# Substitutions in a minibinder against a bacterial PhoU domain-containing protein

Target sequence: MVPEIAAGERLAPIFEMLVSMVGASRDSFNRHSLPELNRLQELKKLILTEIGNLSQQVREALEAKSAAERVPGLRRQSILVHLQVMADNLGDLSGSVEKKIKGGVLFSDKAVTQANQLFDQLAGLLRSLLDILKTDNAFLKEYVANTGRQLIQSTHEFATEHEARLIEGVCLPQAAPIFLALLDRLRTIAQHVVDVAQIMAVKP

Starting binder sequence: RRRFDIATLDGFTEAGDFLLEFVEFDDEYYVIIFDADGDYVAVLVFDGDTDFDDIERATDAELARLREERS

Modelled complex:
């Protein structure tokens, strides 16, 4: 088999699965849906299996190469590690979703709006990375980096606003750890999105 | 004097006119050097038991050499 790892075609399904995981996460939180929680976990297993398969192919392709010849493959390996961390963080939302469903814990209207904004922005960023991959151009790098940093800043601002709502007594105390865990996971994922865009911009 | 600090490495580090990527692969460490435009310049390889201070020192020396060659 000719390794297509240097061609972005092998990575595109992974980005598509990440977008699907974002959707499953959002729907499980909003609808208290056990089927969407199960779908999130199934997607995690599928994406990690595919990442593992591609990582092994990179390892095998690099085995007989000199260090300089390995550089393009090391770039691909770095991207795969970032994608794995994104998938792990999305899957780790399962614990927060389960707590929310089992406890019947509702977010305030403001927190729902904020969470949905972040989910939509993250899905958009992942699609922008896929567009960079498909076009073999880094024209979207600056957009992804700037928008990703804005998302990261929003998570800090929303955490502060949630703390103020808790102090004022206008939100459920039980919702705080769930909402803050969500913000933390989305922040981490966004940082990895920015990192992948930077890797895509360098020319090995 | 700018130093490459592996303890804080999170993918890419700027070092003057260069970008550095630290990669661990197959029990080795790779420091990949790109220019400011993102074009590949060089790679340094170290055994996986190499002291990080030695990696940093060797990387700084190579960056100094590359700056001299480009001047």
């Amino acid at each position: 088999m000719v390794p297509e790892i240097a061609a972005g075609e092998r990575l595109a399904p992974i980005f598509e699965m990440l977008v699907s995981m974002v959707g499953a996460s959002r729907d499980s939180f909003n609808r208290h849906s056990l089927p969407e929680l199960n779908r999130l976990q199934e997607l995690k297993k599928l994406i990690l299996t595919e990442i593992g398969n591609l990582s092994q192919q990179v390892r095998e392709a690099l085995e007989a190469k000199s260090a300089a010849e390995r550089v393009p493959g090391l770039r691909r390996q770095s991207i795969l590690v970032h994608l794995q961390v994104m998938a792990d963080n999305l899957g780790d939302l399962s614990g927060s979703v389960e707590k929310k469903i089992k406890g019947g814990v509702l977010f305030s209207d403001k927190a729902v709006t904020q969470a949905n904004q972040l989910f939509d922005q993250l899905a958009g960023l992942l699609r922008s990375l896929l567009d960079i991959l498909k076009t073999d151009n880094a024209f979207l790098k600056e957009y992804v980096a700037n928008t990703g940093r804005q998302l990261i800043q929003s998570t800090h601002e929303f955490a502060t606003e949630h703390e103020a709502r808790l102090i004022e007594g206008v939100c459920l105390p039980q919702a705080a750890p769930i909402f803050l865990a969500l913000l933390d996971r989305l922040r981490t994922i966004a940082q990895h999105v920015v990192d992948v865009a930077q890797i895509m911009a360098v020319k090995p | 004097r700018r130093r490459f600090d592996i303890a804080t490495l999170d993918g890419f580090t700027e070092a003057g006119d260069f970008l550095l990527e630290f990669v661990e692969f197959d029990d080795e460490y790779y420091v990949i050097i790109f220019d400011a435009d993102g074009d590949y310049v060089a790679v340094l390889v170290f055994d996986g038991d190499t002291d990080f201070d030695d990696i940093e020192r060797a990387t700084d020396a190579e960056l100094a050499r590359l700056r001299e060659e480009r001047s």

All structures and binding changes described here come from a computational model that evaluates predicted interfaces, and none is measured.

## The first strand

Asp10Asn scores above the starting design. In the binder's first strand, Asp10 sits close to the like-charged target Asp195. The neutral Asn10 rests against target Val81 and makes a backbone hydrogen bond with His82. Relief of charge repulsion probably helps, even though binder Val23 and Tyr30 lose some packing. This variant becomes the current lead.

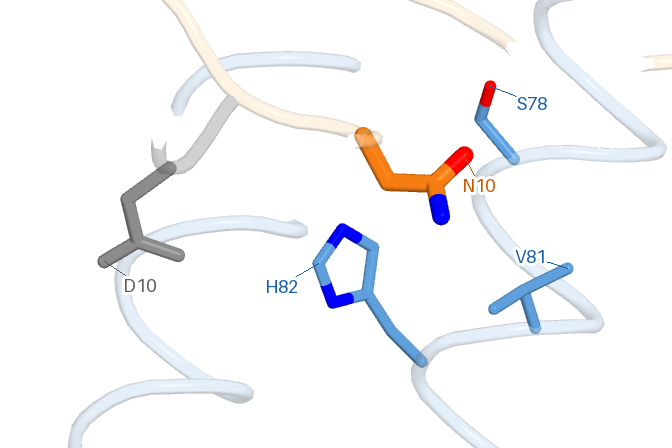
Asp10Asn near target Ser78, Val81 and His82, with the old binder overlaid on the new pose, the old side chain gray, the new one orange and target residues blue. The close-ups each come from a single predicted structure, whose polar contacts are dashed; some don't hold up in repeat predictions, and the text doesn't count them.

## The sheet and its adjoining loop

Phe34Val/Val43Lys is predicted to diminish binding sharply. In the lead, third-strand Phe34 contacts target Val202, and fourth-strand Val43 meets target Ala67, Ala68 and Val71. The variant has no reliable docking position. Shrinking the ring and placing a charge against nonpolar residues could each be responsible, and both are discarded.

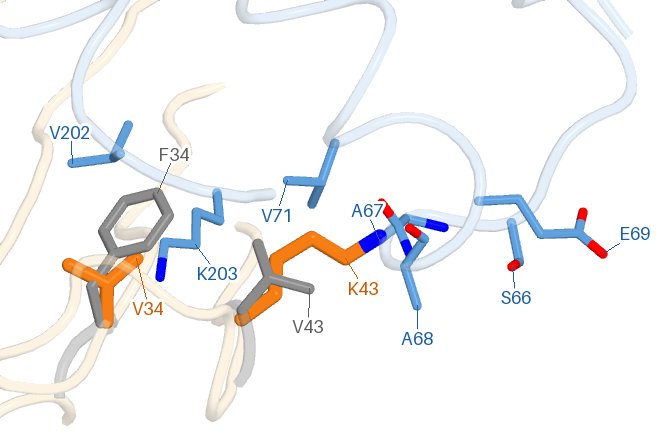
Phe34Val/Val43Lys overlaid on the earlier pose, near target Ala67, Ala68, Val71 and Val202.

Phe12Val/Phe34Met scores below the current lead. First-strand Phe12 lies across target Gln198, Ile199 and Val202, whereas valine no longer reaches Gln198. Met34 keeps the Val202 contact, but binder Gly38 and Tyr40 lose their backbone hydrogen bonds to target Lys203. That loss may outweigh new contacts from binder Asn10 and Leu19. Neither substitution can be singled out, and neither is kept.

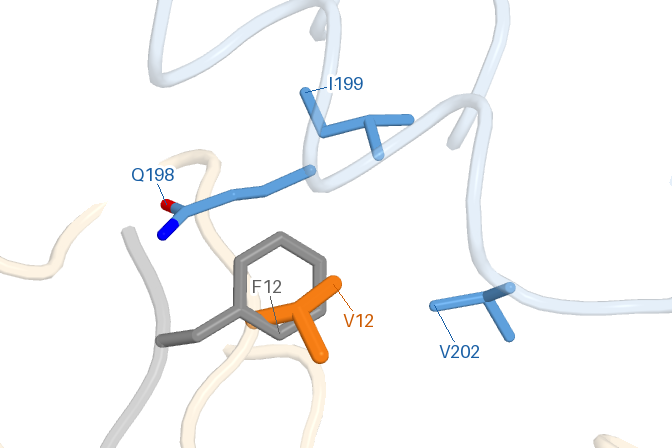
Phe12Val beside target Gln198, Ile199 and Val202.

Asp39Arg leaves predicted binding essentially unchanged. The binder's loop residue gives up its salt bridge with target Lys203 and simply lies against that lysine, while binder Asn10 and Tyr30 gain contacts. The bridge appears dispensable, perhaps because water competes for such charges. The lead keeps Asp39.

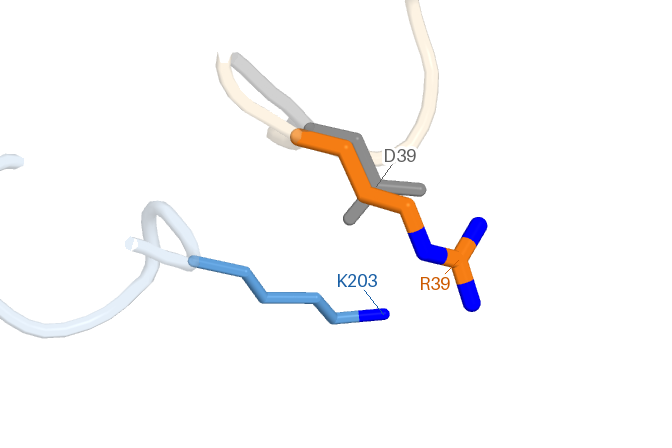
Asp39Arg next to target Lys203.

Glu21Ile/Phe34Trp is computed to be favorable. Second-strand Glu21 only grazes target Ser78 and Ile199, while isoleucine settles against Ile199. Trp34 retains the phenylalanine's contact with target Val202, extends to Val71 and Arg75, and hydrogen-bonds to the Lys203 backbone. An indole offers both a broad surface and an NH donor, which seems to suit this spot, although binder Tyr40 loses its own bond to Lys203. The credit cannot be divided, and both substitutions enter the current lead.

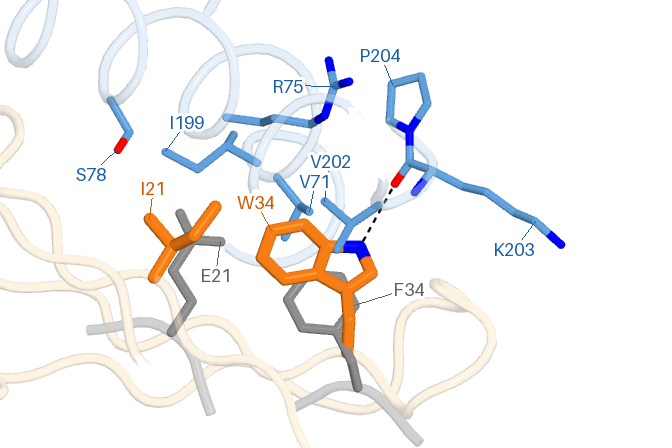
Glu21Ile/Phe34Trp among target Val71, Arg75, Ser78, Ile199, Val202 and Lys203.

Glu14Ser/Phe25Asp scores level with the current lead. First-strand Glu14 merely brushes target Gln198, and serine makes no lasting contact. Second-strand Phe25 spans target Arg59, Leu62, Arg70 and Leu74; aspartate keeps only Leu74 and adds a hydrogen bond to Gln77. That bond and the nearby positive arginines may compensate for the missing ring. The pair is not adopted.

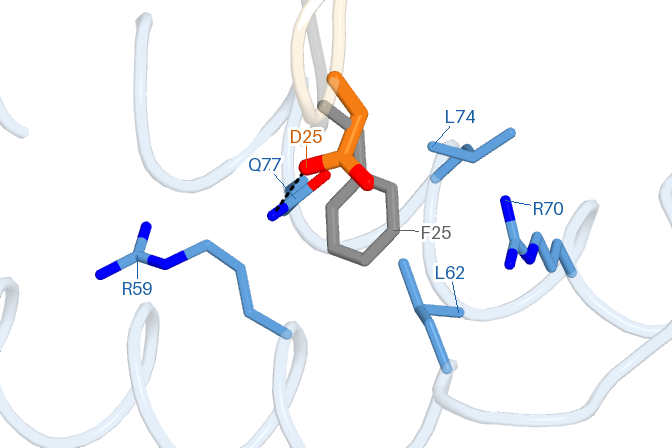
Phe25Asp with target Arg59, Leu62, Arg70, Leu74 and Gln77.

## The binder's N-terminus

Arg2Glu has no appreciable effect on computed binding. Neither side chain maintains contact with the target, which probably explains why reversing the charge matters so little. Arg2 stays.

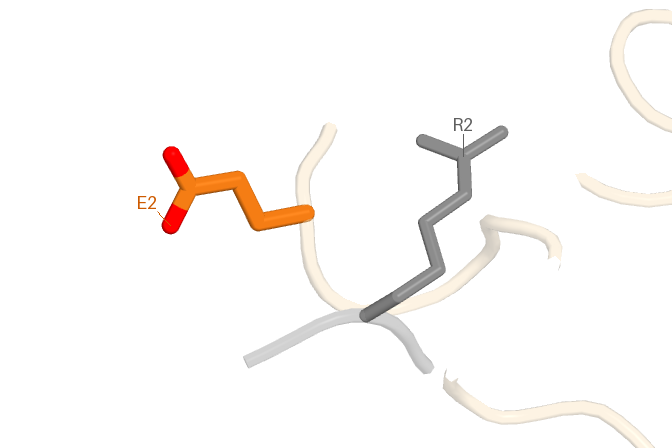
Arg2Glu with the old binder overlaid on the new pose and no target residue near enough to draw.

## The face over target Ala67 to Leu74, and its periphery

With Val43Ile, the score holds steady. Binder Val43 touches target Ala67 and Val71, while isoleucine retains only Ala67, and binder Tyr30 slips off that alanine. The extra carbon seems tolerated in this nonpolar patch without adding anything, so the lead keeps valine.

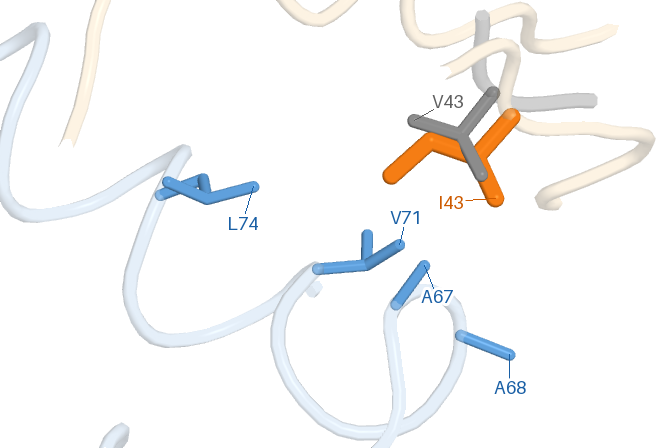
Val43Ile facing target Ala67, Ala68, Val71 and Leu74.

Glu14Ala/Tyr30Arg scores far below the current lead. Third-strand Tyr30 covers target Ala67 and Leu74 and hydrogen-bonds to Arg70, but the model cannot place the variant with any certainty. Since binder Glu14 is peripheral, the likelier cause is Arg30, which removes a ring from a nonpolar patch and brings positive charge toward target Arg70. Both are dropped.

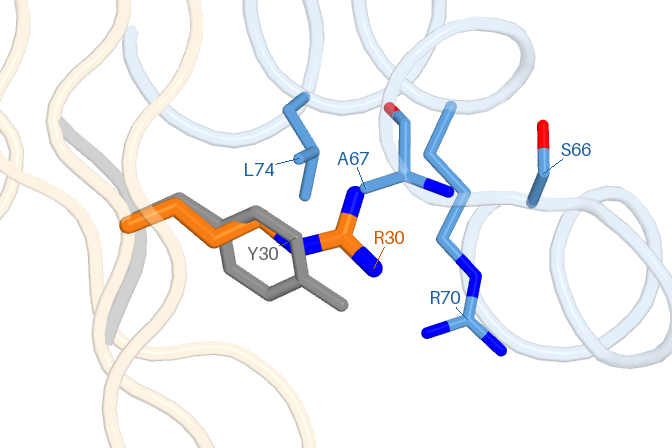
Tyr30Arg overlaid on the earlier pose, beside target Ala67, Arg70 and Leu74.

Arg1Tyr/Glu14Trp is computed to be neutral. The binder's first residue has no persistent target contact in either form, and Trp14 skims target Gln198 just as glutamate does. Large rings apparently add little where they find no surface to cover. The lead is unchanged.

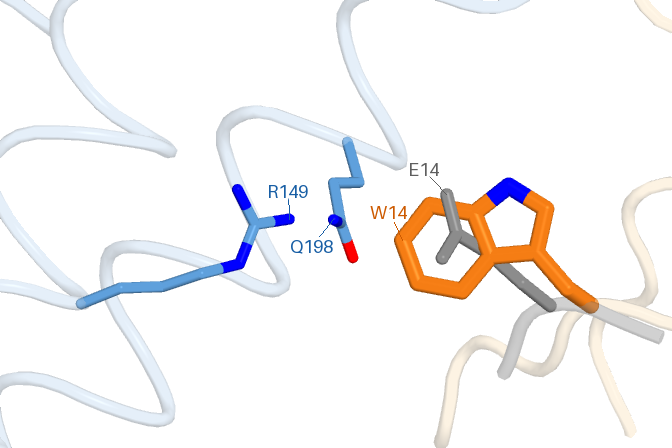
Glu14Trp near target Arg149 and Gln198.

Phe25Lys/Asp37Asn is computed to be strongly unfavorable, and no dependable complex emerges. The substitutions remove the binder ring lying on target Arg59, Leu62, Arg70 and Leu74, and neutralize a loop aspartate at the fringe of target Lys203. Because aspartate is tolerated at binder position 25, repulsion between lysine and the arginines is a better explanation than loss of the ring, though Asn37 may contribute. Neither is retained.

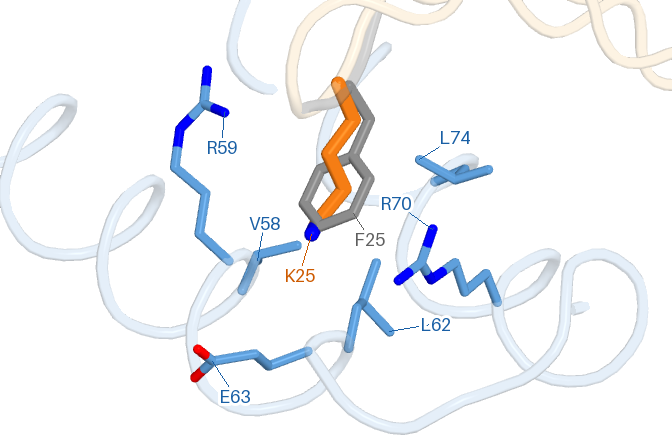
Phe25Lys overlaid on the earlier pose, among target Arg59, Leu62, Arg70 and Leu74.

For Ile32Glu/Val43Glu, the prediction is a steep fall in binding. Third-strand Ile32 contacts target Val71 and Leu74, and Val43 contacts Ala67 and Val71. With glutamates there, the binder's placement becomes uncertain. Burying carboxylates against nonpolar side chains would cost them their hydration, a plausible reason for the drop. The lead keeps Ile32 and Val43.

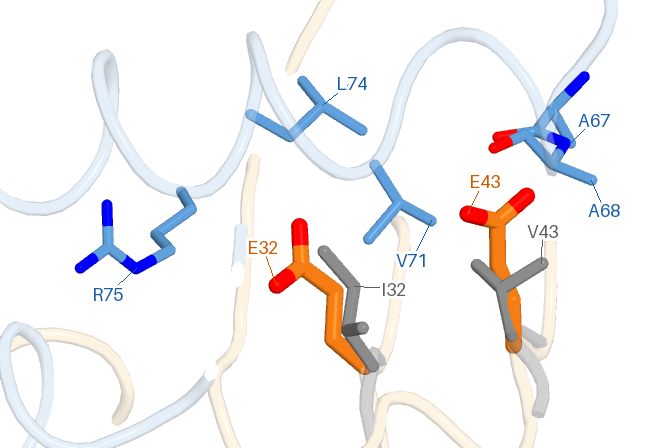
Ile32Glu/Val43Glu overlaid on the earlier pose, facing target Ala67, Ala68, Val71, Leu74 and Arg75.

## Around target Gln198

Phe12Asn/Val43Ile scores about the same as the current lead. Binder Phe12 rests on target Gln198 and Ile199. Asparagine keeps the Ile199 contact and hydrogen-bonds to target His82, Gln198 and the Asp195 backbone, while binder Asp26 gains a salt bridge to target Arg59. Ile43 again loses target Val71. As Val43Ile is neutral alone, hydrogen bonds seem able to replace the ring at position 12, something valine's side chain cannot offer. The pair is not carried forward.

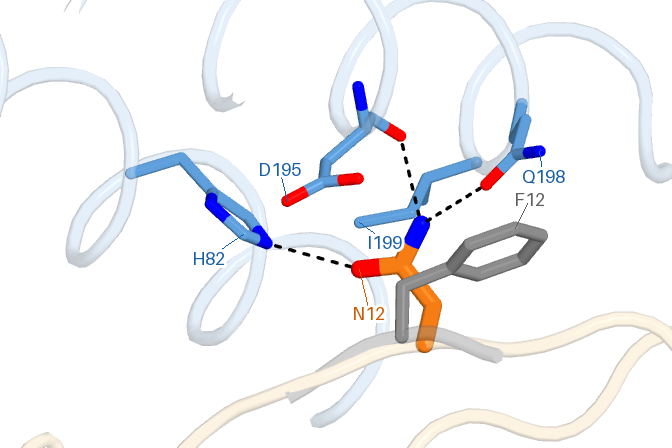
Phe12Asn with target His82, Asp195, Gln198 and Ile199.

## Along the target helix from Ala67 to Ser78

Tyr30Phe/Ile32Met is predicted to boost binding. Binder position 30 trades its hydrogen bond to target Arg70 for packing against that residue, while still covering Ala67 and Leu74. Met32 touches target Val71 and Leu74, as isoleucine does. Losing the hydroxyl may make the ring easier to bury, and flexible methionine may fit more closely, but the similar contacts leave the cause open. Both substitutions join the current lead.

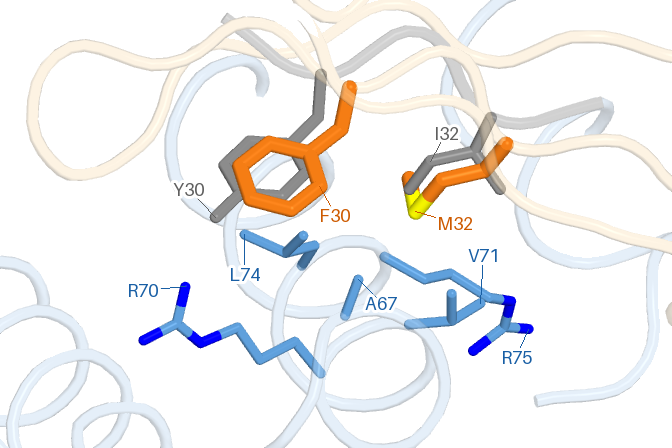
Tyr30Phe/Ile32Met against target Ala67, Arg70, Val71, Leu74 and Arg75.

Tyr40Trp scores below the current lead. In the binder's loop, tyrosine contacts target Val71, and tryptophan reaches Ala68 as well. The contacts do not explain the decline, though the bulkier ring may be awkward to accommodate. Tyr40 stays.

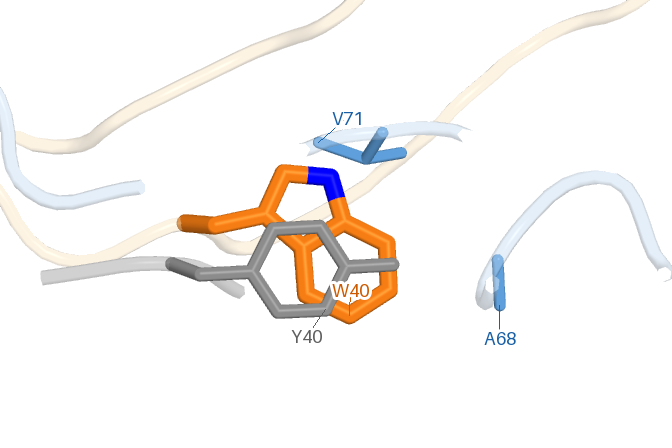
Tyr40Trp beside target Ala68 and Val71.

Glu14Lys/Val23Leu is computed to be unfavorable. Binder position 14 has no stable target contact before or after. In the second strand, Val23 touches target Leu74, and leucine extends to Gln77 and Ser78. Neighboring contacts shift: binder Phe25 leaves target Arg70 and gains Val58 and Gln77, Asp26 pairs with Arg59, Phe30 loses Ala67, and Asn10 loses Ser78. The longer side chain may nudge the sheet out of its preferred fit, although an effect of Lys14 cannot be excluded. Neither is kept.

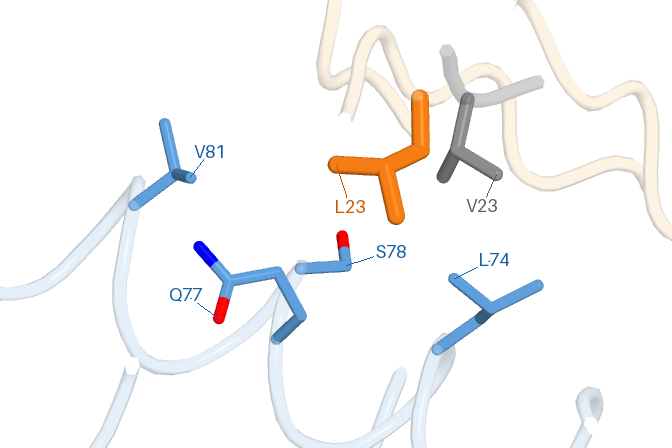
Val23Leu near target Leu74, Gln77, Ser78 and Val81.

## The resulting design

The best design overall carries Asp10Asn/Glu21Ile/Tyr30Phe/Ile32Met/Phe34Trp. It scores far above the starting binder, and its interface is predicted with confidence.

Final binder sequence: RRRFDIATLNGFTEAGDFLLIFVEFDDEYFVMIWDADGDYVAVLVFDGDTDFDDIERATDAELARLREERS

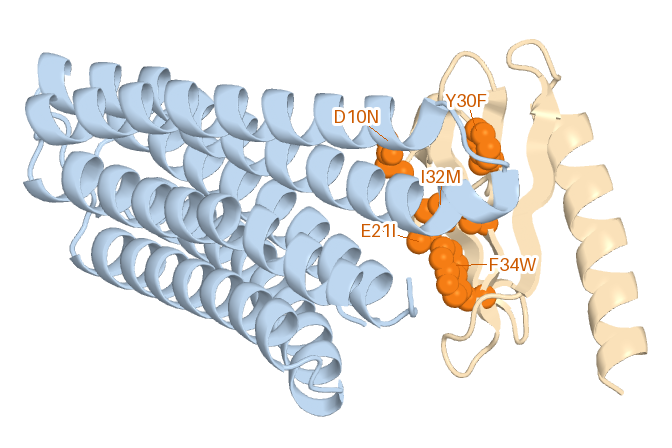
The whole final complex, with the target pale blue, the binder pale orange and side chains that differ from the start as orange spheres.

## What this target wants from a binder

The predictions favor a nonpolar sheet face over target Ala67, Val71 and Leu74, supplied by binder Val23, Phe30, Met32 and Val43, with Tyr40 alongside. Binder Leu19 and Ile21 cover target Val202 and Ile199. Trp34 links target Val71 with Val202 and hydrogen-bonds to the Lys203 backbone, as does binder Gly38.

At the edges, the model prefers neutral asparagine to aspartate at binder position 10, near target Asp195. Position 12 accepts a ring or a hydrogen-bonding amide, and position 25 a ring or an aspartate. Binder positions 1 and 2 and the Asp39 salt bridge appear to matter little, and position 14 offers no evident gain.

The predictions argue against charges at binder positions 32 and 43, positive side chains at 25 and 30 near the target's arginines, and a smaller residue at 34, although all these warnings come from paired substitutions. Extra bulk at position 40, and probably at 23, is also disfavored even though it reaches more of the target.